The target is a bacterial exonuclease domain-containing protein.

Target sequence: MVLSLKEMLVIDLEATCWEDRRPAGQTPEIIEIGLCRLDLETLQPHEKTSILVRPEQSEISPFCTELTSITPDMVAKDGIPFAEACSRLRKRFGAKTKPWASYGNYDRLQFERQCSQTEIPLPLSPTHLNIKTMVALHLQLPREVGMKAALQMLKIPLEGRHHRGDDDAWNTAKIAARLLATLQKTQTP

Starting minibinder: MLTPAERRARQDRVILEHLAFAREYGVTPRVPDVVMWADQDGVEPPDGDRAELRRRFRRYLAAQ

Structure prediction before any mutation:
Amino acid sequence: MVLSLKEMLVIDLEATCWEDRRPAGQTPEIIEIGLCRLDLETLQPHEKTSILVRPEQSEISPFCTELTSITPDMVAKDGIPFAEACSRLRKRFGAKTKPWASYGNYDRLQFERQCSQTEIPLPLSPTHLNIKTMVALHLQLPREVGMKAALQMLKIPLEGRHHRGDDDAWNTAKIAARLLATLQKTQTP
Amino acid sequence: MLTPAERRARQDRVILEHLAFAREYGVTPRVPDVVMWADQDGVEPPDGDRAELRRRFRRYLAAQ
Repeated sequence: MVLSLKEMLVIDLEATCWEDRRPAGQTPEIIEIGLCRLDLETLQPHEKTSILVRPEQSEISPFCTELTSITPDMVAKDGIPFAEACSRLRKRFGAKTKPWASYGNYDRLQFERQCSQTEIPLPLSPTHLNIKTMVALHLQLPREVGMKAALQMLKIPLEGRHHRGDDDAWNTAKIAARLLATLQKTQTP
Repeated sequence: MLTPAERRARQDRVILEHLAFAREYGVTPRVPDVVMWADQDGVEPPDGDRAELRRRFRRYLAAQ
């Protein structure tokens, strides 16, 4: 399978989570796949998208709703099964043939765990960029920082009125575009 | 095995490191960032809750 470098998918997941100990018999499950496309020629993000996913082995706790703004009613109404979400990534977004990025490793590890647990093939290519680490290296920081701190340091305005996966994917794409633009400066004749 | 006092001392260290970093680099100190640093430093048990760390960090912020 040939990797295409015309576009990168930028992904931010929301998953079931708990403030304290996880209840017995429950495991983190994706409840939102936020994503956008980053055109690698123009470095412009586009097509900000939110896919709500129904959890099957866990419940959306009040803490999870407070953190993500995703309620049990939202996923009951508009959520799709995880298998269908993976199919959409493969078919509509071509995710197996593109590089993809996220802010940190959690999103990759969560996809890998959930695909393994549900016996669904991973819908993403093996070519993953961790934007959190790239920011820290670019700015020569002694430690990694969260996305909001990165936006502050890079002087990139935070966009969006909600802390939802699609808005976080969008802001991550803006960070990625800034980093890639810096790398491309060394390529001009 | 950490005693409660040893755990709290480690919490204080990571909180103060984050606050100093935030001042030096001109960023807003944030709960998720201090939790991330604490996890990286092994301050909290892998499956333990983070409520005490969050509460103590918020107390430090309020004292500013």

All structures and effects described here come from prediction, and none rests on a binding measurement.

The first mutant has tryptophan in place of Arg30, in the loop after the binder's first helix, and predicted binding is essentially unchanged. The arginine lies against the target's Lys148 and hydrogen-bonds to its Gln152. Tryptophan keeps the packing but gives up the hydrogen bond. Elsewhere, binder Trp37 loses a backbone hydrogen bond to target Arg143, and binder Asp49 leaves target Asp20. These contacts appear either to matter little or to be offset by removing a positive charge beside a lysine. The starting design remains the running best.

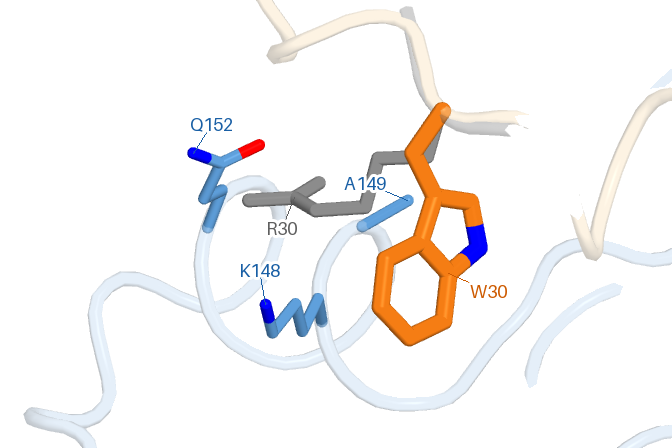
Tryptophan in place of Arg30 near target Lys148, Ala149 and Gln152, with the old side chain gray, the new one orange and the target's residues blue. The close-ups each come from a single predicted structure, whose polar contacts are dashed; some don't hold up in repeat predictions, and the text doesn't count them.

With tyrosine in place of Phe21, in the binder's first helix, predicted affinity falls sharply. The phenylalanine rests on a hydrophobic patch formed by the target's Leu141, Pro142, Val145 and Met153, whereas the mutant cannot be placed reliably on the target. Tyrosine adds only a hydroxyl, so the likely explanation is that this site has no room or no hydrogen-bonding partner for it. Phe21 stays.

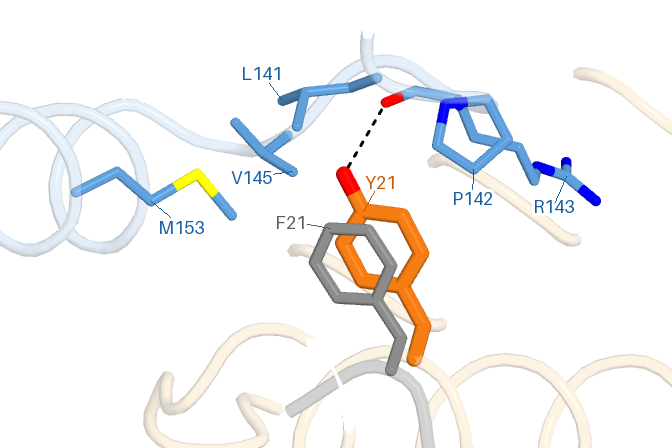
Tyrosine in place of Phe21, with target Leu141, Pro142, Arg143, Val145 and Met153.

A mutant with glutamate in place of both Pro32, in the second helix, and Arg58, in the third, comes out ahead in the prediction. Neither position touches the target consistently before or after, and the binder again loses the Trp37 backbone bond to target Arg143 and the Asp49 contact with target Asp20. The contacts therefore do not explain the gain. A more negative binder may suit the lysines and arginine at this site, but the two mutations cannot be credited separately. Both enter the running best.

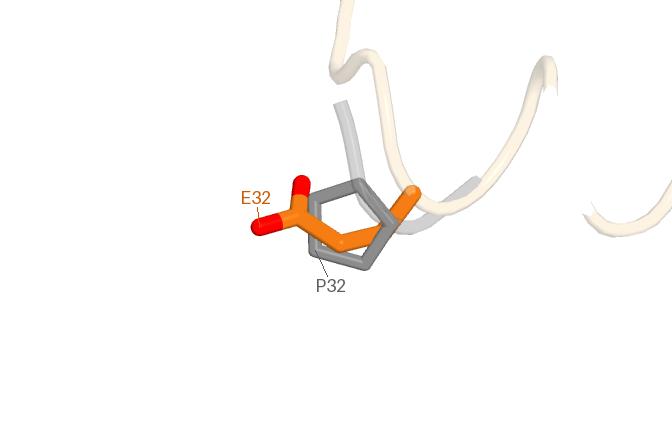
Glutamate in place of Pro32, with no target residue near enough to draw.

Proline in place of Glu44 has a neutral predicted effect. The position lies in the loop between the binder's second and third helices, and neither residue makes a lasting contact with the target. The loop seems to tolerate both a stiffer backbone and the loss of a charge here. The mutation is not kept.

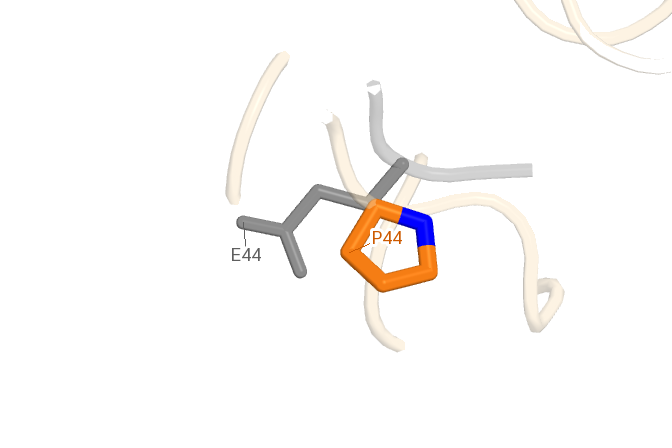
Proline in place of Glu44, with no target residue within drawing range.

Putting lysine in place of Arg54, in the binder's third helix, leaves predicted affinity about where it was. The arginine has no regular partner on the target, and the lysine only grazes target Glu19. The swap preserves the positive charge, and so faint a contact apparently adds little. The running best keeps its arginine.

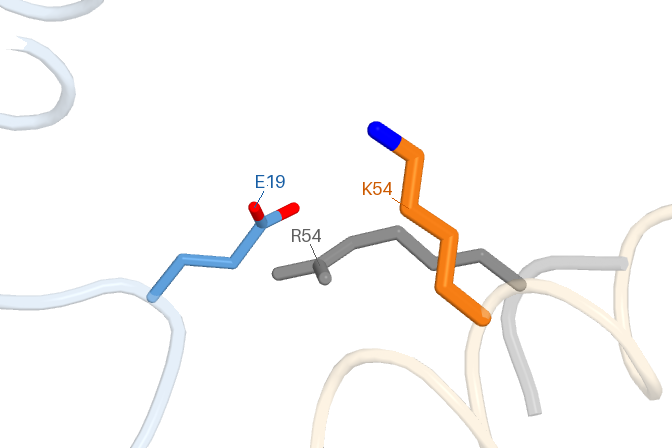
Lysine in place of Arg54, with target Glu19.

Asparagine in place of Glu17, together with alanine in place of Val27, scores far below the running best in the prediction. Glu17, in the binder's first helix, forms a salt bridge with target Arg143, and the neutral, shorter asparagine holds no contact. Val27, in the following loop, sits against the target's Gln152 and Met153, which alanine hardly reaches. Binder Tyr25 also slips off Met153. A charge pair and some hydrophobic packing disappear together, so either or both could account for the drop. Neither mutation is carried forward.

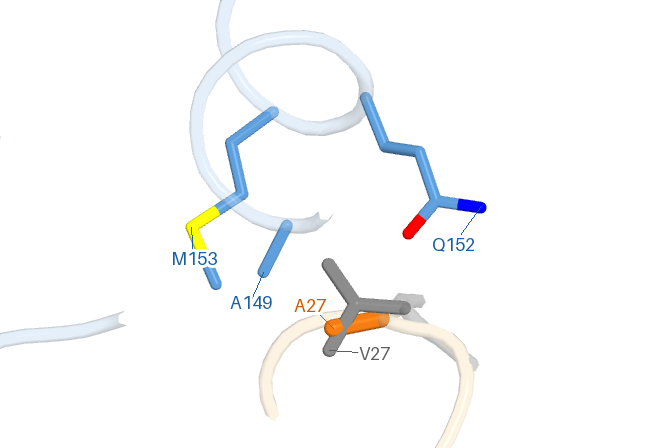
Alanine in place of Val27, with target Ala149, Gln152 and Met153.

With asparagine in place of Asp41, in the binder's second helix, predicted binding is greatly reduced. The aspartate also forms a salt bridge with target Arg143, while the asparagine merely brushes it. Because the two side chains are nearly the same size and nothing else is mutated, this is good evidence that the negative charge matters here. Asp41 is retained.

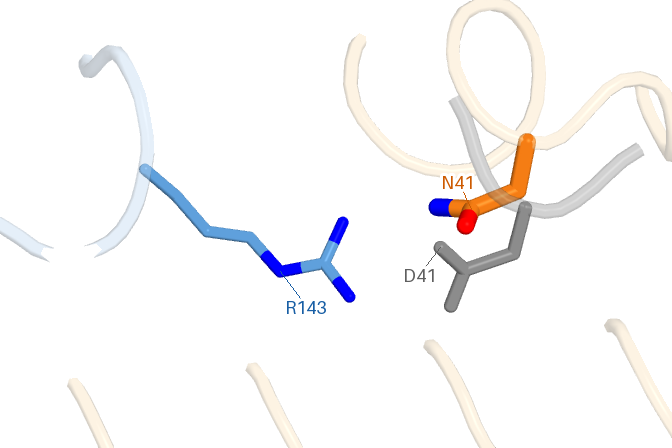
Asparagine in place of Asp41, with target Arg143.

The next mutant combines alanine in place of Val27 with glutamate in place of Asp41, and it comes out behind in the prediction. Glutamate preserves the salt bridge to target Arg143, but the binder's Glu17 loses its own bridge to that arginine. Alanine again makes only glancing contact with target Gln152 and Met153, and binder Tyr25 again loses Met153, while binder Met36 gains packing against target Glu144.

The repeated loss at Tyr25 suggests that valine helps seat its neighbor. The longer acid may also disturb the way Arg143 is shared with Glu17, although the two effects cannot be separated. The running best is left as it is.

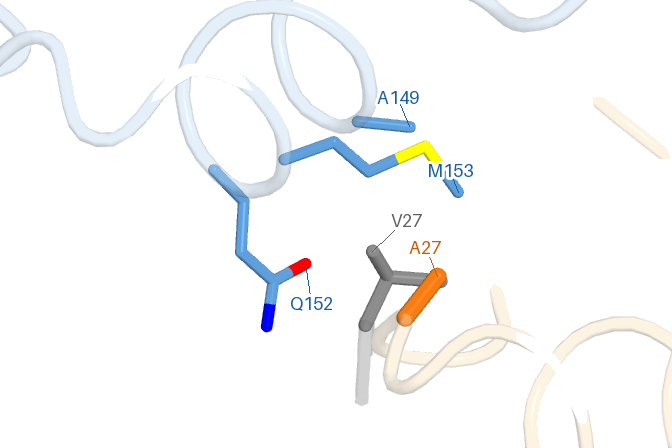
Alanine in place of Val27, shown with the target's Ala149, Gln152 and Met153.

For tryptophan in place of Asp33 and phenylalanine in place of Gln40, the predicted effect is strongly negative. Both positions are in the binder's second helix, where Asp33 hydrogen-bonds to the backbone of target Gly146 and Gln40 to target Arg143. No dependable binding pose emerges for the mutant. Neither aromatic side chain can accept a hydrogen bond as the originals can, and their bulk may crowd the target's loop, though the share of each is unknown. Both are discarded.

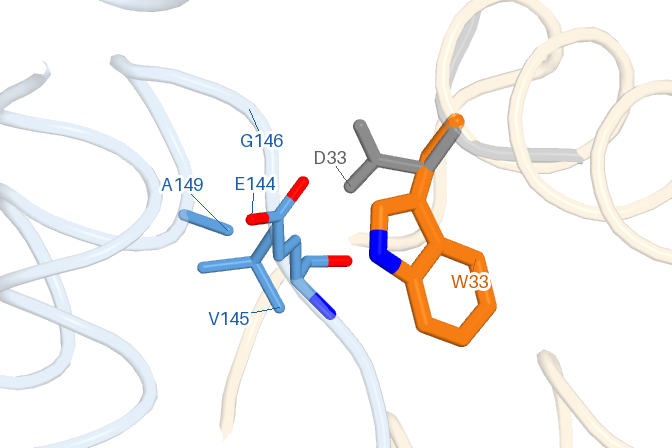
Tryptophan in place of Asp33, with the mutant laid onto the earlier design's pose beside target Glu144, Val145, Gly146 and Ala149.

Predicted affinity falls steeply with alanine in place of Trp37 and arginine in place of Asp41. In the running best, Trp37 extends from the second helix to lie against target Arg143 and hydrogen-bond to the backbone of target Glu144, while Asp41 pairs with the same arginine. The mutant's position on the target is uncertain. Alanine removes the ring, and arginine puts a like charge where the salt bridge was. The earlier asparagine result suggests that losing the acid could be enough, so this mutant does not establish what Trp37 contributes alone. Neither mutation is adopted.

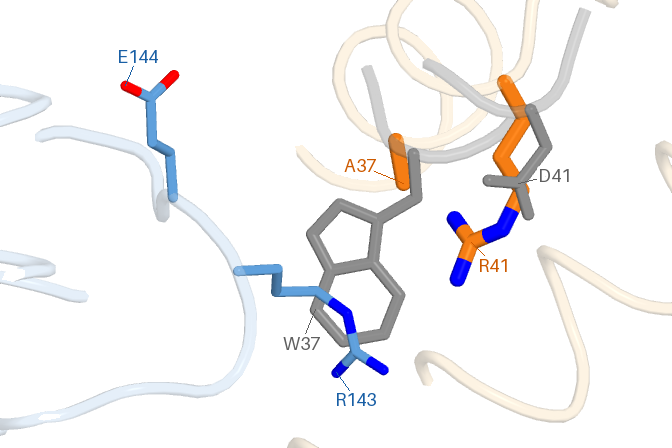
Alanine in place of Trp37 and arginine in place of Asp41, with target Arg143 and Glu144.

A mutant with tyrosine in place of Gly48 scores level with the running best in the prediction. The glycine, in the loop before the binder's third helix, has only a marginal contact with target Asp20, and the tyrosine finds no stable partner. A large ring seems to be tolerated here without adding anything to the interface. Gly48 remains.

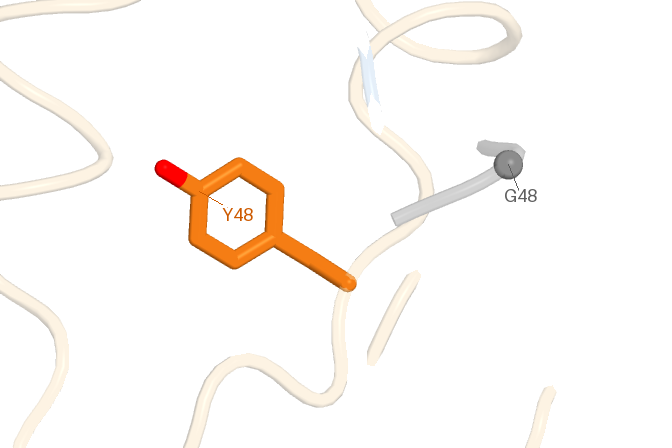
Tyrosine in place of Gly48, with the old binder laid onto the new pose and no target residue close enough to show.

Serine in place of Tyr25, in the binder's first helix, reduces predicted binding severely. The tyrosine covers the target's Leu141, Pro142 and Met153, sharing the hydrophobic patch with binder Phe21. With serine, the model no longer settles on a trustworthy complex. Serine has a hydroxyl but no ring, which points to the tyrosine's broad nonpolar surface as the useful feature. Tyr25 is kept.

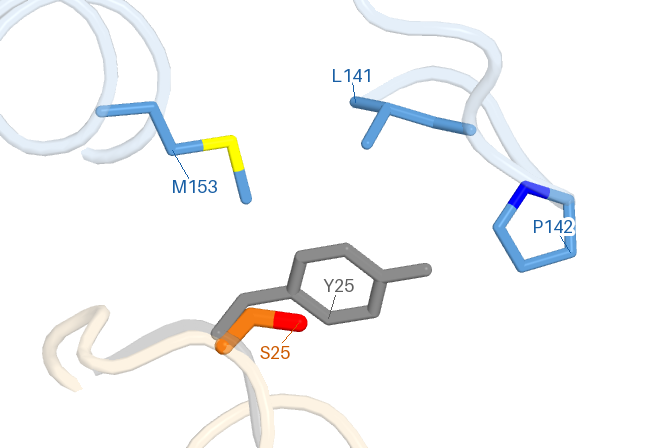
Serine in place of Tyr25, with the mutant laid onto the earlier design's pose beside target Leu141, Pro142 and Met153.

With aspartate in place of Arg30 and glutamate in place of Asp49, predicted affinity rises. Arg30 hydrogen-bonds to target Gln152 but also holds its positive charge close to target Lys148. Aspartate gives up the hydrogen bond and turns that repulsion into a salt bridge. Position 49, in the loop before the third helix, has no consistent contact with either acid, and the binder's Glu32 gains a hydrogen bond to target His163.

The charge reversal is the most plausible cause, and it fits the neutral result with tryptophan, which removes the repulsion without supplying an attraction. It is not tested alone, however. Both mutations join the running best.

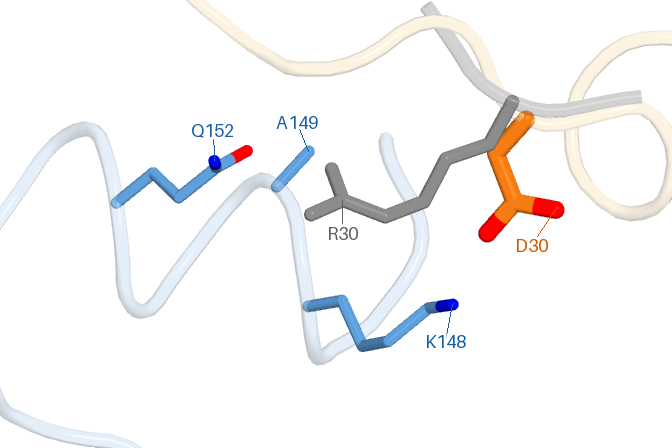
Aspartate in place of Arg30, with target Lys148, Ala149 and Gln152.

Isoleucine in place of Glu32, paired with glutamate in place of Asp47, comes out far behind in the prediction. Glu32, in the binder's second helix, hydrogen-bonds to target His163, while the loop residue Asp47 only skims the target's Asp20, Arg21 and Arg22. The mutant yields no convincing pose. Isoleucine cannot make the hydrogen bond, but earlier designs dock without it, so these light contacts do not readily explain so large a loss. Both mutations are dropped.

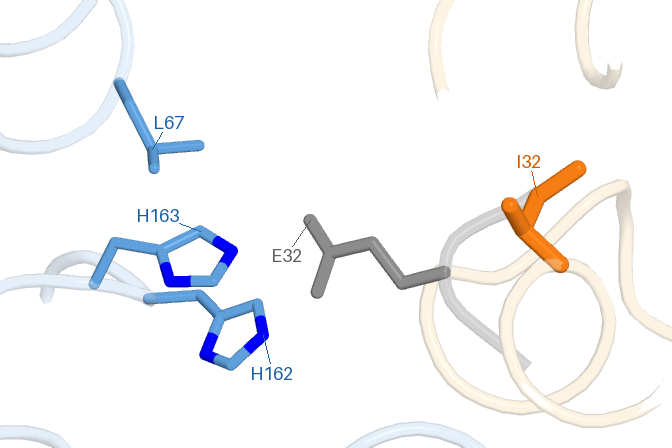
Isoleucine in place of Glu32, with the mutant laid onto the earlier design's pose near target Leu67, His162 and His163.

Predicted binding is improved by valine in place of Ala38, in the binder's second helix. Neither residue is in steady contact with the target, but the interface shifts around them. Binder Met36 now packs against target Glu144, binder Gln40 hydrogen-bonds to that same glutamate, and the backbone of binder Glu49 hydrogen-bonds to target Asp20. The bond from Glu32 to target His163 is lost, which suggests it is dispensable. The larger side chain may alter packing within the binder and so adjust how the helix and the following loop meet the target. This mutant becomes the running best.

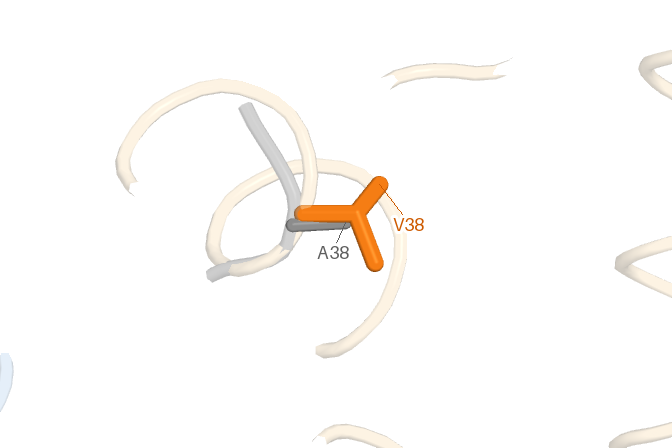
Valine in place of Ala38, with no target residue near enough to be shown.

Proline in place of Asp41 and alanine in place of Glu49 together have a large negative predicted effect. Proline loses the salt bridge to target Arg143 and may distort the second helix, and position 49 loses its backbone bond to target Asp20. The binder's Met36 and Gln40 both let go of target Glu144. Binder Arg54 gains a salt bridge to target Glu19 and packing against target Phe63, evidently too little to compensate. The result agrees with a need for an acid at position 41, although the alanine may contribute. Neither mutation is kept.

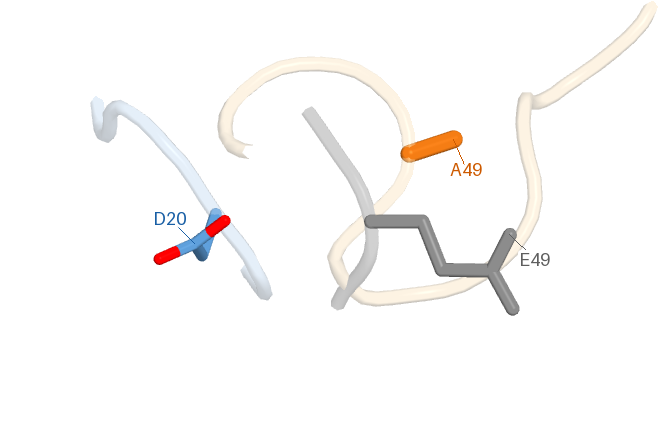
Alanine in place of Glu49, with target Asp20.

The best design overall is the Val38 mutant, which also carries Asp30, Glu32, Glu49 and Glu58. Its predicted binding is far better than that of the starting design, and its interface is modelled with confidence.

Final sequence: MLTPAERRARQDRVILEHLAFAREYGVTPDVEDVVMWVDQDGVEPPDGERAELRRRFERYLAAQ

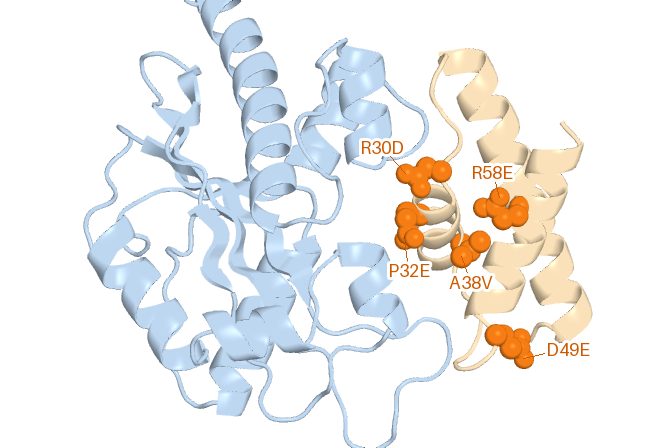
The final complex, with the target pale blue, the binder pale orange and the side chains that differ from the start as orange spheres.

The predictions favor a binder that covers the target's hydrophobic patch and sets acids against the positive charges beside it. The patch of Leu141, Pro142, Val145 and Met153 is best served by phenylalanine at binder position 21 and a large aromatic such as tyrosine at 25, with valine at 27 alongside. Target Arg143 is met by Glu17, Asp41 and the ring of Trp37, with the clearest evidence for the charge at 41. Target Lys148 appears to prefer an acid at position 30.

Around this core, the favored design uses binder Asp33 and Gln40 to hydrogen-bond to target Gly146 and Glu144, Thr28 to bond to Gln152, and Met36 to pack against Lys132, Glu144 and Val145. The backbone of binder residues 48 to 51 engages target Asp20. Valine at 38 helps in the model without directly contacting the target, while positions 44, 48 and 54 tolerate the substitutions tried.

The predictions argue against adding a hydroxyl at 21, shrinking 25 to serine, or removing the negative charge at 41. On the weaker evidence of paired mutations, they also disfavor neutralizing 17, trimming 27 or 37, placing bulky aromatics at 33 and 40, and combining isoleucine at 32 with glutamate at 47.